How does a binder grip a surface where aromatic and sulfur-bearing side chains lie among charged groups and exposed backbone? Greasy groups favor burial, while polar ones need new partners when they give up water. This site on pyrimidine/purine nucleoside phosphorylase from Pseudomonadota poses that problem to a 125-residue nanobody.

Target sequence: MSTQFDHASINKKANVYFDGKCISYNITFPDQTRKTVGVIMPGTLNFGTDVPEVMEIVDGKCRVRIGSDGEWKNCSGGQQFKVPAKSSFEIEVQETVHYVCHFNNQ

Starting nanobody: EVQLVESGGGVVQPGGSLRLSCAASGFTFSDYAMYWYRQAAGIERELIASIRNNGGAYYVDSVKGRFTISRDNSENTMYLQMNSLRAEDTGLYYCAKPKLPSLRQDPYFKDLAYWGQGTLVTVSS

The predicted pose of the binder on its target:
Amino acid sequence: MSTQFDHASINKKANVYFDGKCISYNITFPDQTRKTVGVIMPGTLNFGTDVPEVMEIVDGKCRVRIGSDGEWKNCSGGQQFKVPAKSSFEIEVQETVHYVCHFNNQ
Amino acid sequence: EVQLVESGGGVVQPGGSLRLSCAASGFTFSDYAMYWYRQAAGIERELIASIRNNGGAYYVDSVKGRFTISRDNSENTMYLQMNSLRAEDTGLYYCAKPKLPSLRQDPYFKDLAYWGQGTLVTVSS
């Protein structure tokens, strides 16, 4: 996977969640696709989805569970996981996670 | 318990102004994007504006330049300043939030789980 994005617009003010445990930036590409790039500190957080998302883990260590009763699965740098539309995931971060969140504008 | 309470609606002449408030409780307000919708009689609710937890704002074309969305995270309150009001702005105005925070931060998030009861805005000559 590439370690950088080129030719992107970045909103300067970050999104801050859970008292700073997750921080991200909104990225817009020339073709108007959007992604978020962020960091999740150690801890357990819960996020929801409207459309399908792919969470690319650039670096770090975590385990993830889709929904409220799915099986926990390990995920580390170089891996990714998918979250269905209108769903949720829990992420338990053991080592600070650096991520890209991929989604379609629908 | 999550509560969203809108206020500030009323009767106003075309060209007038109103300021709506949405008081929030029962959740960590600063973690969420928040949304204003309106509903004219006999029509489905429509998104008019949204605001990210970082303050980034989005407006539909019909209100852009006339309406200003804002938030005060220390007061757990979102606002909608409505200027240059038109007859077509008449309707019941709702604030809304999703069930969980989203990493997408999309201005058109449509699967909103919690809604206020609404505040009525009437623009009449």
């Amino acid at each position: 996977m590439s370690t950088q994005f080129d030719h992107a617009s970045i909103n300067k003010k970050a999104n801050v969640y859970f008292d700073g445990k997750c921080i991200s930036y909104n990225i817009t590409f020339p073709d108007q696709t959007r992604k978020t790039v962020g960091v999740i500190m150690p801890g357990t957080l819960n996020f929801g989805t409207d459309v399908p998302e792919v969470m690319e883990i650039v670096d770090g260590k975590c385990r993830v569970r889709i929904g409220s009763d799915g099986e926990w699965k390990n995920c580390s740098g170089g891996q990714q996981f998918k979250v269905p539309a209108k769903s949720s995931f829990e992420i338990e971060v053991q080592e600070t996670v650096h991520y890209v969140c991929h989604f379609n504008n629908q | 318990e999550v509560q969203l309470v809108e206020s500030g609606g009323g009767v106003v002449q075309p060209g007038g102004s109103l300021r709506l408030s949405c008081a929030a409780s029962g959740f960590t307000f600063s973690d969420y994007a928040m949304y204003w919708y309106r509903q004219a009689a006999g029509i489905e609710r429509e998104l008019i504006a949204s605001i990210r937890n970082n303050g980034g704002a989005y407006y539909v074309d019909s209100v852009k330049g006339r309406f200003t969305i804002s938030r005060d995270n220390s007061e757990n309150t979102m606002y909608l300043q409505m200027n240059s009001l038109r007859a077509e702005d008449t309707g019941l105005y709702y604030c809304a939030k999703p069930k969980l925070p989203s990493l997408r931060q999309d201005p058109y998030f449509k699967d909103l789980a919690y809604w206020g009861q609404g505040t009525l805005v009437t623009v009449s000559s």

All structures and changes in binding described here are computed, not measured. Numbering runs sequentially along each chain instead of following an antibody scheme. Residues belong to the binder unless marked as the target's.

Problem: In CDR3, F109 rests against target D50, and D111 against target K86. What do F109Y and D111N together do to predicted affinity?

Solution: They raise it, and both are carried forward. Each new residue hydrogen-bonds to the backbone of target T49, and the N111 backbone bonds to target D50. R52 also meets target N26. The added hydrogen bonds plausibly help, though neither mutation can be credited alone.

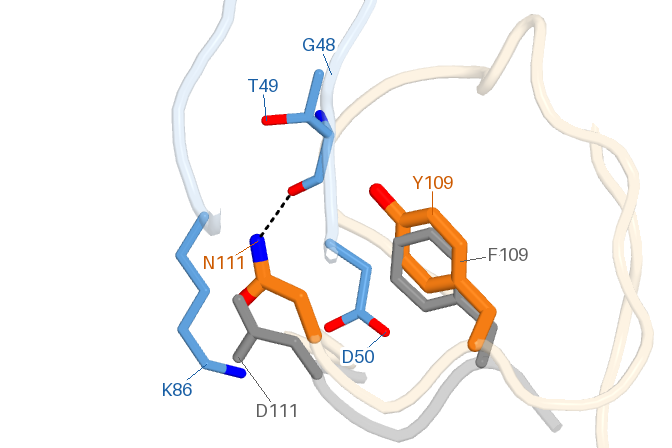
F109Y and D111N beside target G48, T49, D50 and K86, with old side chains gray, new ones orange and target residues blue. In every panel, a dashed line is a polar contact in that particular model; a bond that most other predictions lack is treated as absent in the text.

Problem: L103 in CDR3 nestles among target Y17, F47, M55, F89, Y99 and C101, its backbone bonded to target T36. Is binding expected to be better or worse after L103W?

Solution: Much worse, so leucine stays. Tryptophan reaches target C22 and I40 and hydrogen-bonds to target Y99, but the backbone bond disappears, as do contacts made by R52, R104 and Q105. The large ring probably overfills the pocket and displaces the loop.

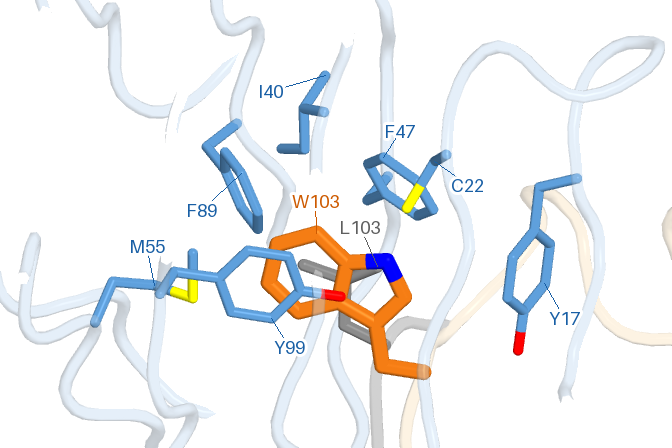
L103W among target Y17, C22, I40, F47, M55, F89 and Y99.

Problem: Y108 in CDR3 only grazes target D50 and Q106. Is Y108L predicted to improve on the best design so far?

Solution: No, the two are roughly equal, and tyrosine remains. Leucine just brushes target D50, suggesting that neither side chain contributes much.

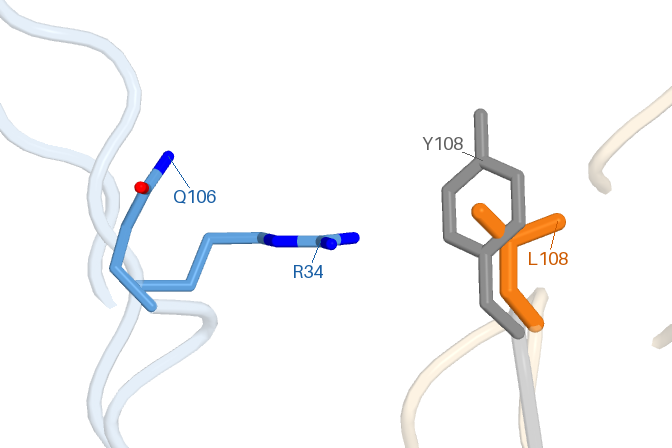
Y108L with target R34 and Q106.

Problem: N54 in CDR2 lies along target K13, A14 and N15, hydrogen-bonding to the first and last. P101 in CDR3 touches target Y17 and F18 and pairs backbones with target G48. How do N54T and P101V affect modelled affinity?

Solution: They reduce it and are dropped. Valine adds target F47, but threonine loses target A14 and N15, and L103 slips from target Y17 and C101. Lost polar contacts or lost proline rigidity could be responsible.

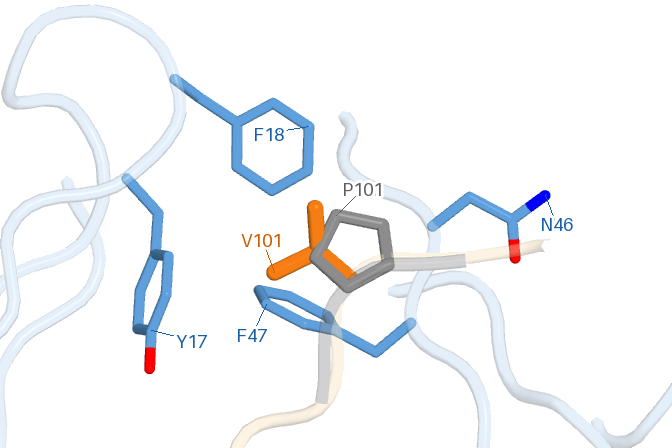
P101V with target Y17, F18, N46 and F47.

Problem: D31 in CDR1 touches target Y17 and bonds to the backbone of target F18, while R52 in CDR2 leans on target N26. Would predicted binding be better or worse after D31E and R52T?

Solution: Worse, and neither is kept. Glutamate retains the hydrogen bond, threonine finds no lasting partner, and R104 loses its salt bridge to target D50. This variant alone cannot assign the blame.

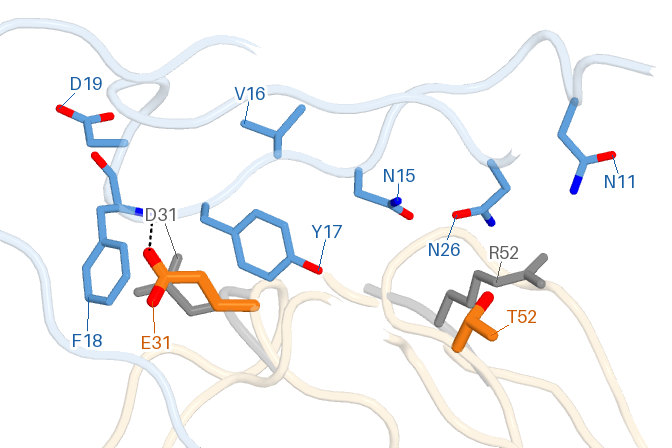
D31E and R52T with target residues including Y17, F18 and N26.

Problem: R52V replaces the arginine beside target N26 with a small hydrophobic residue. Is this variant a predicted improvement?

Solution: No, it comes out about level and is set aside. Valine makes no persistent contact, so the touch on target N26 appears dispensable.

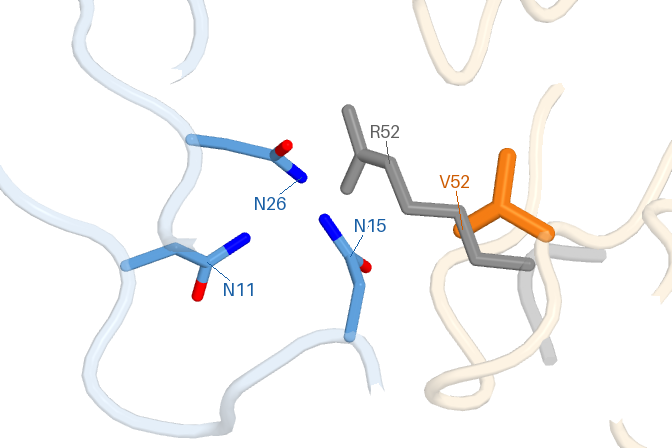
R52V with target N11, N15 and N26.

Problem: D31N removes the charge from the residue that meets target Y17 and the backbone of target F18. What happens to computed affinity?

Solution: It hardly moves, and aspartate stays. Asparagine sits against target F18 and preserves the hydrogen bond, suggesting that size and bonding matter more here than charge.

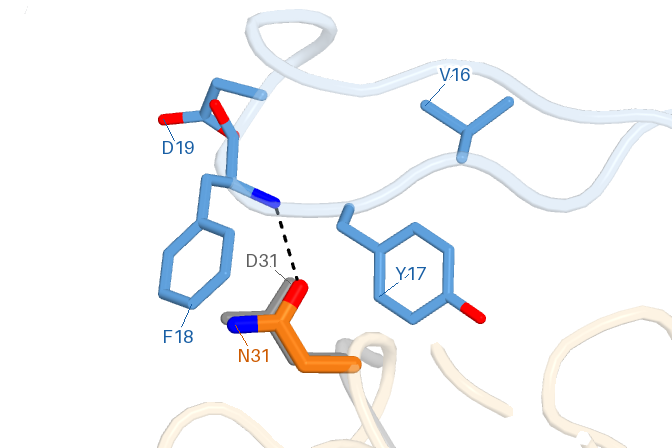
D31N with target V16, Y17, F18 and D19.

Problem: N54S shortens the side chain lying along target K13, A14 and N15. Should we expect better or worse binding?

Solution: Neither; it is predicted to be similar, and asparagine remains. Serine hydrogen-bonds to target N15 and, through its backbone, to target K13. Y109 gains a bond to the backbone of target D50. A small residue that preserves the polar links seems sufficient.

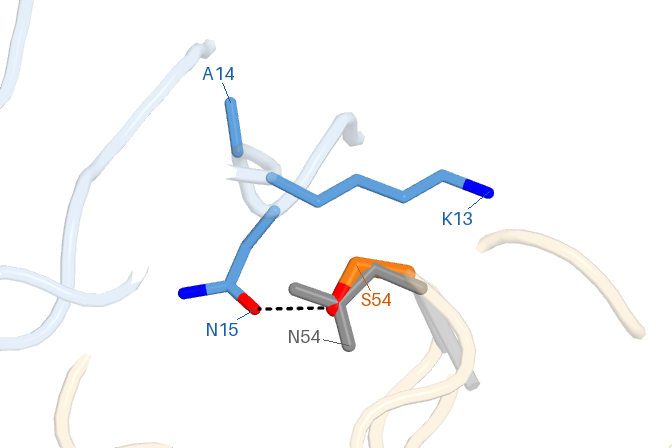
N54S with target K13, A14 and N15.

Problem: L100 in CDR3 lies across the target strand at N46, F47 and G48. Is L100M predicted to beat the best design so far?

Solution: No, it is a step backward and is discarded. Methionine keeps those neighbors and adds target S88, so the contacts do not explain the loss. Holding its flexible chain still may carry a cost.

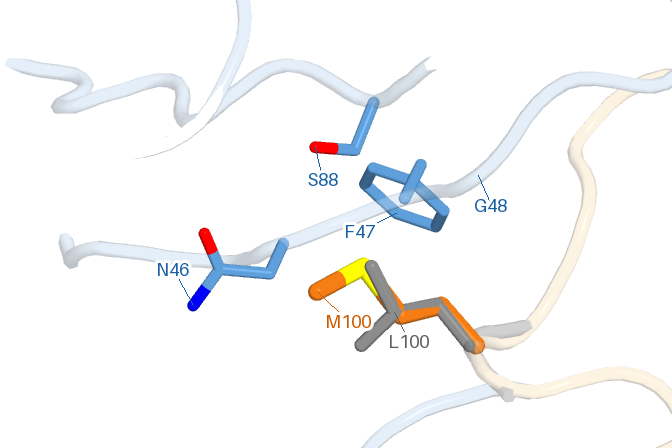
L100M with target N46, F47, G48 and S88.

Problem: Y108Q puts an amide where tyrosine skims target D50 and Q106. What does it do to predicted affinity?

Solution: It leaves it about the same and is not adopted. Glutamine only grazes target D50, and L103 loses touch with target C101. The ring at 108 again seems to offer little.

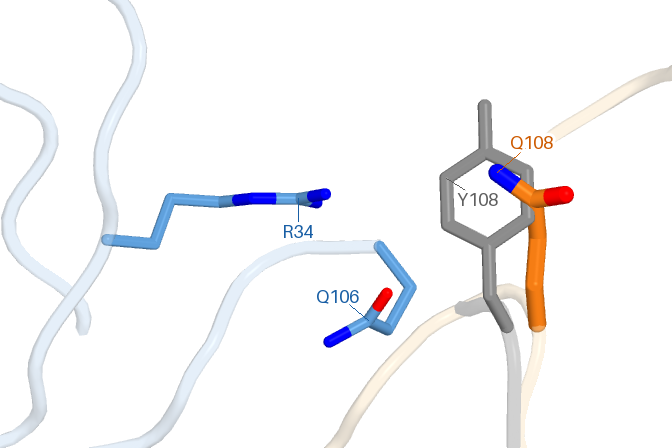
Y108Q with target R34 and Q106.

Problem: R52T, now on its own, replaces the arginine touching target N26. Is modelled binding better or worse?

Solution: Neither, and arginine stays. Threonine has no stable contact, R104 loses its salt bridge, and D106 approaches the like-charged target D50. Since all this is tolerated, the earlier paired loss points to D31E, alone or in combination, perhaps because of its extra length.

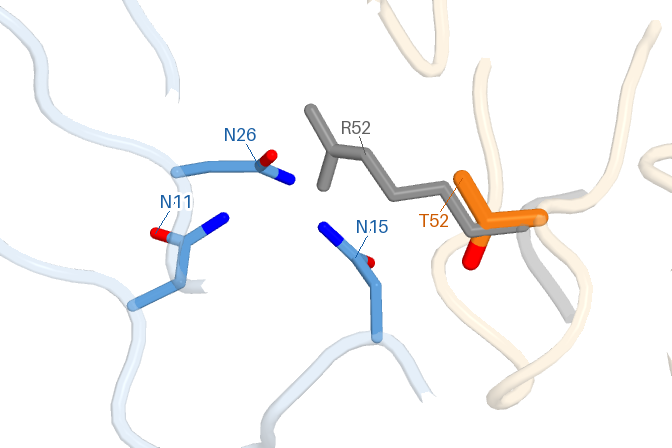
R52T with target N11, N15 and N26.

Problem: D31F places an aromatic ring where aspartate meets target Y17 and bonds to the backbone of target F18. Do the predictions make this an improvement?

Solution: No, a setback, so it is dropped. Phenylalanine contacts target F18 and D19, but the hydrogen bond is gone. Nonpolar contact apparently cannot replace a short polar group here.

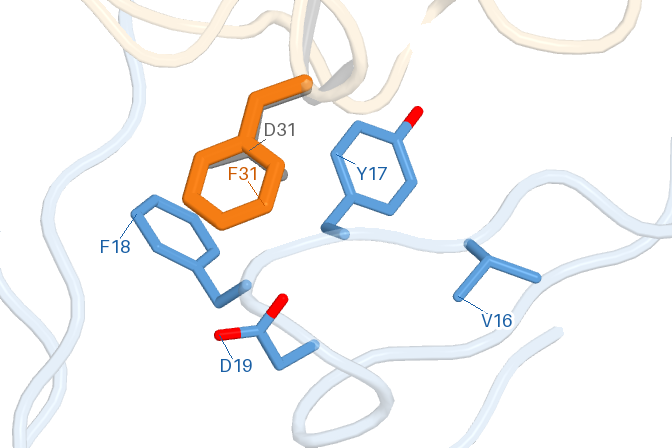
D31F with target V16, Y17, F18 and D19.

Problem: R104 in CDR3 forms a salt bridge with target D50 and rests against target V51 and F103. How does R104N change computed affinity?

Solution: It raises it, and the mutation joins the best design so far. Asparagine gives up the salt bridge, stays against target F103 and hydrogen-bonds to target E53. A compact, neutral residue may be easier to accommodate here than a long, charged one.

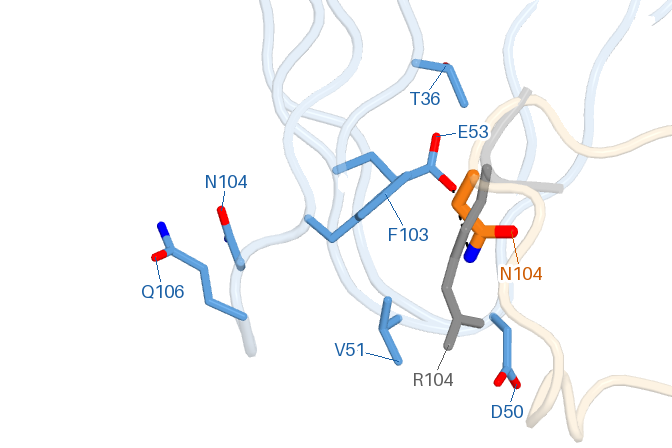
R104N with target residues including D50, V51, E53 and F103.

Problem: K99 in CDR3 has no lasting contact with the target. Would binding be predicted to strengthen or weaken with the charge reversal K99E?

Solution: Neither, and lysine is retained. Glutamate also finds no partner, which probably explains why charge matters so little here.

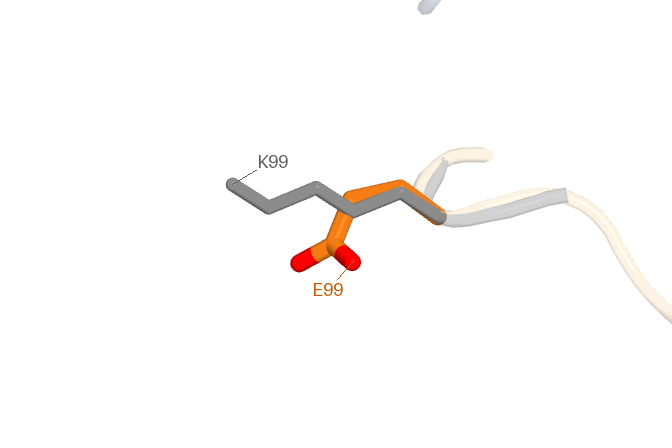
K99E, with no target residue close enough to be drawn.

Problem: P107 in CDR3 sits against target R34. Is P107W expected to improve on the best design so far?

Solution: No, it is roughly a tie, and proline stays. Tryptophan only brushes target R34, while D106 gains contact with target F103 and moves clear of target D50. The ring seems to find little to hold.

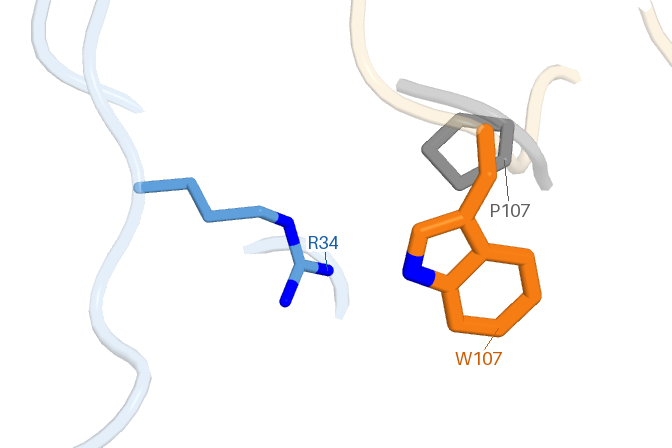
P107W with target R34.

Problem: L100F substitutes a ring for the leucine covering target N46, F47 and G48. What does that do to modelled affinity?

Solution: Very little, so leucine remains. Phenylalanine adds target S88, as methionine does, and the binder's N104 backbone bonds to target R34. Its greater rigidity may explain why it is tolerated, although this variant also carries R104N, which the methionine variant lacks.

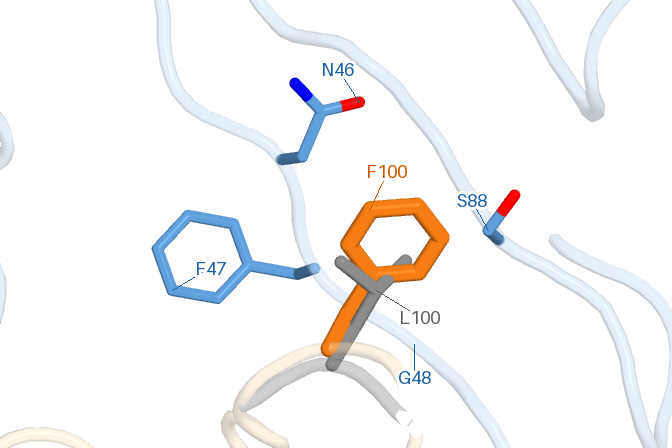
L100F with target N46, F47, G48 and S88.

Problem: Y108G removes a side chain that now only skims target D50. Is predicted binding better or worse?

Solution: Better, and glycine is carried forward. It scarcely meets the target itself, but hydrogen bonds appear from N54 to the backbone of target A14, S102 to the backbone of target G48, and Q105 to target N15. Those from L103 to target T36 and N104 to target E53 disappear. Since leucine and glutamine bring no gain here, glycine's backbone freedom may let the loop settle more favorably.

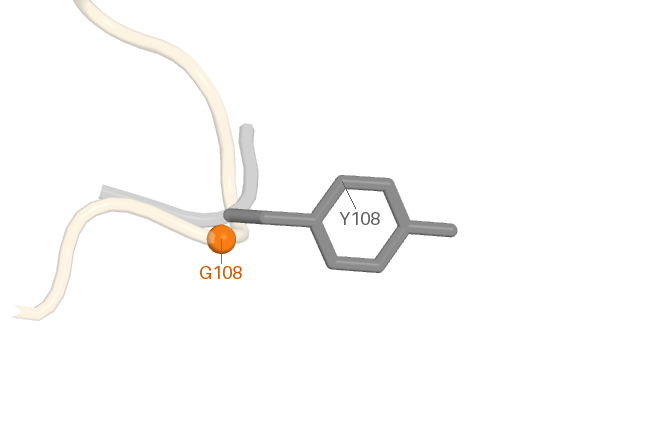
Y108G, with no target residue near enough to be shown.

Problem: Y109 and N111 both bond to the backbone of target T49 and touch target D50, and N111 also meets target K86. Is Y109S with N111D a predicted improvement?

Solution: No, a step backward, and both are rejected. The new residues make only glancing contact, the bonds to target T49 vanish, and the K110 backbone releases target D50. Losing this network is the likely cause, though each mutation's share is unknown.

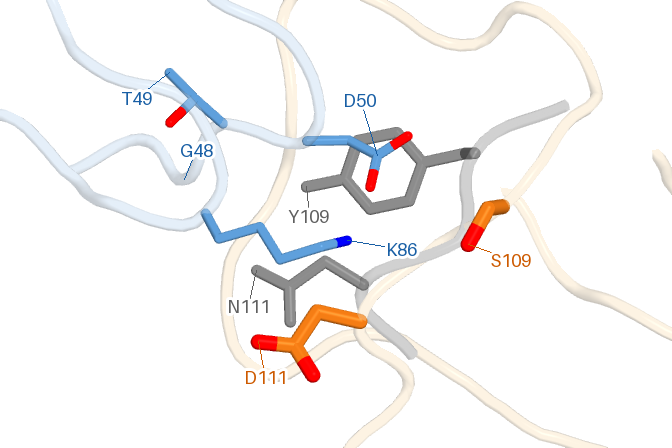
Y109S and N111D with target G48, T49, D50 and K86.

The best design overall carries R104N, Y108G, F109Y and D111N. It is predicted to bind far better than the starting nanobody, and its interface is modelled with confidence.

Final sequence: EVQLVESGGGVVQPGGSLRLSCAASGFTFSDYAMYWYRQAAGIERELIASIRNNGGAYYVDSVKGRFTISRDNSENTMYLQMNSLRAEDTGLYYCAKPKLPSLNQDPGYKNLAYWGQGTLVTVSS

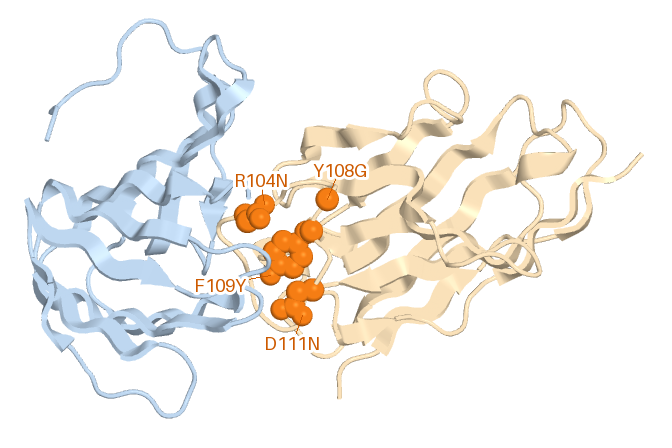
The whole final complex, with the target pale blue, the binder pale orange and side chains that differ from the start as orange spheres.

The predictions favor a snug hydrophobic center surrounded by hydrogen bonds, many to the target's backbone. Leucine at 103 suits the pocket lined by target Y17, F47, M55, Y99 and C101. Beside it, P101 meets target Y17 and F18, and leucine or phenylalanine at 100 covers the neighboring strand. S102 and Q105 add hydrogen bonds and D106 pairs with target R34, although no variant tests these three.

Around that center, the predictions favor short polar residues at 31 and 54, asparagine at 104, glycine at 108, and Y109 with N111 against target T49 and D50. Positions 52, 99 and 107 tolerate the single mutations tried. What they disfavor is tryptophan at 103, methionine at 100, phenylalanine and probably glutamate at 31, N54T combined with P101V, and Y109S combined with N111D.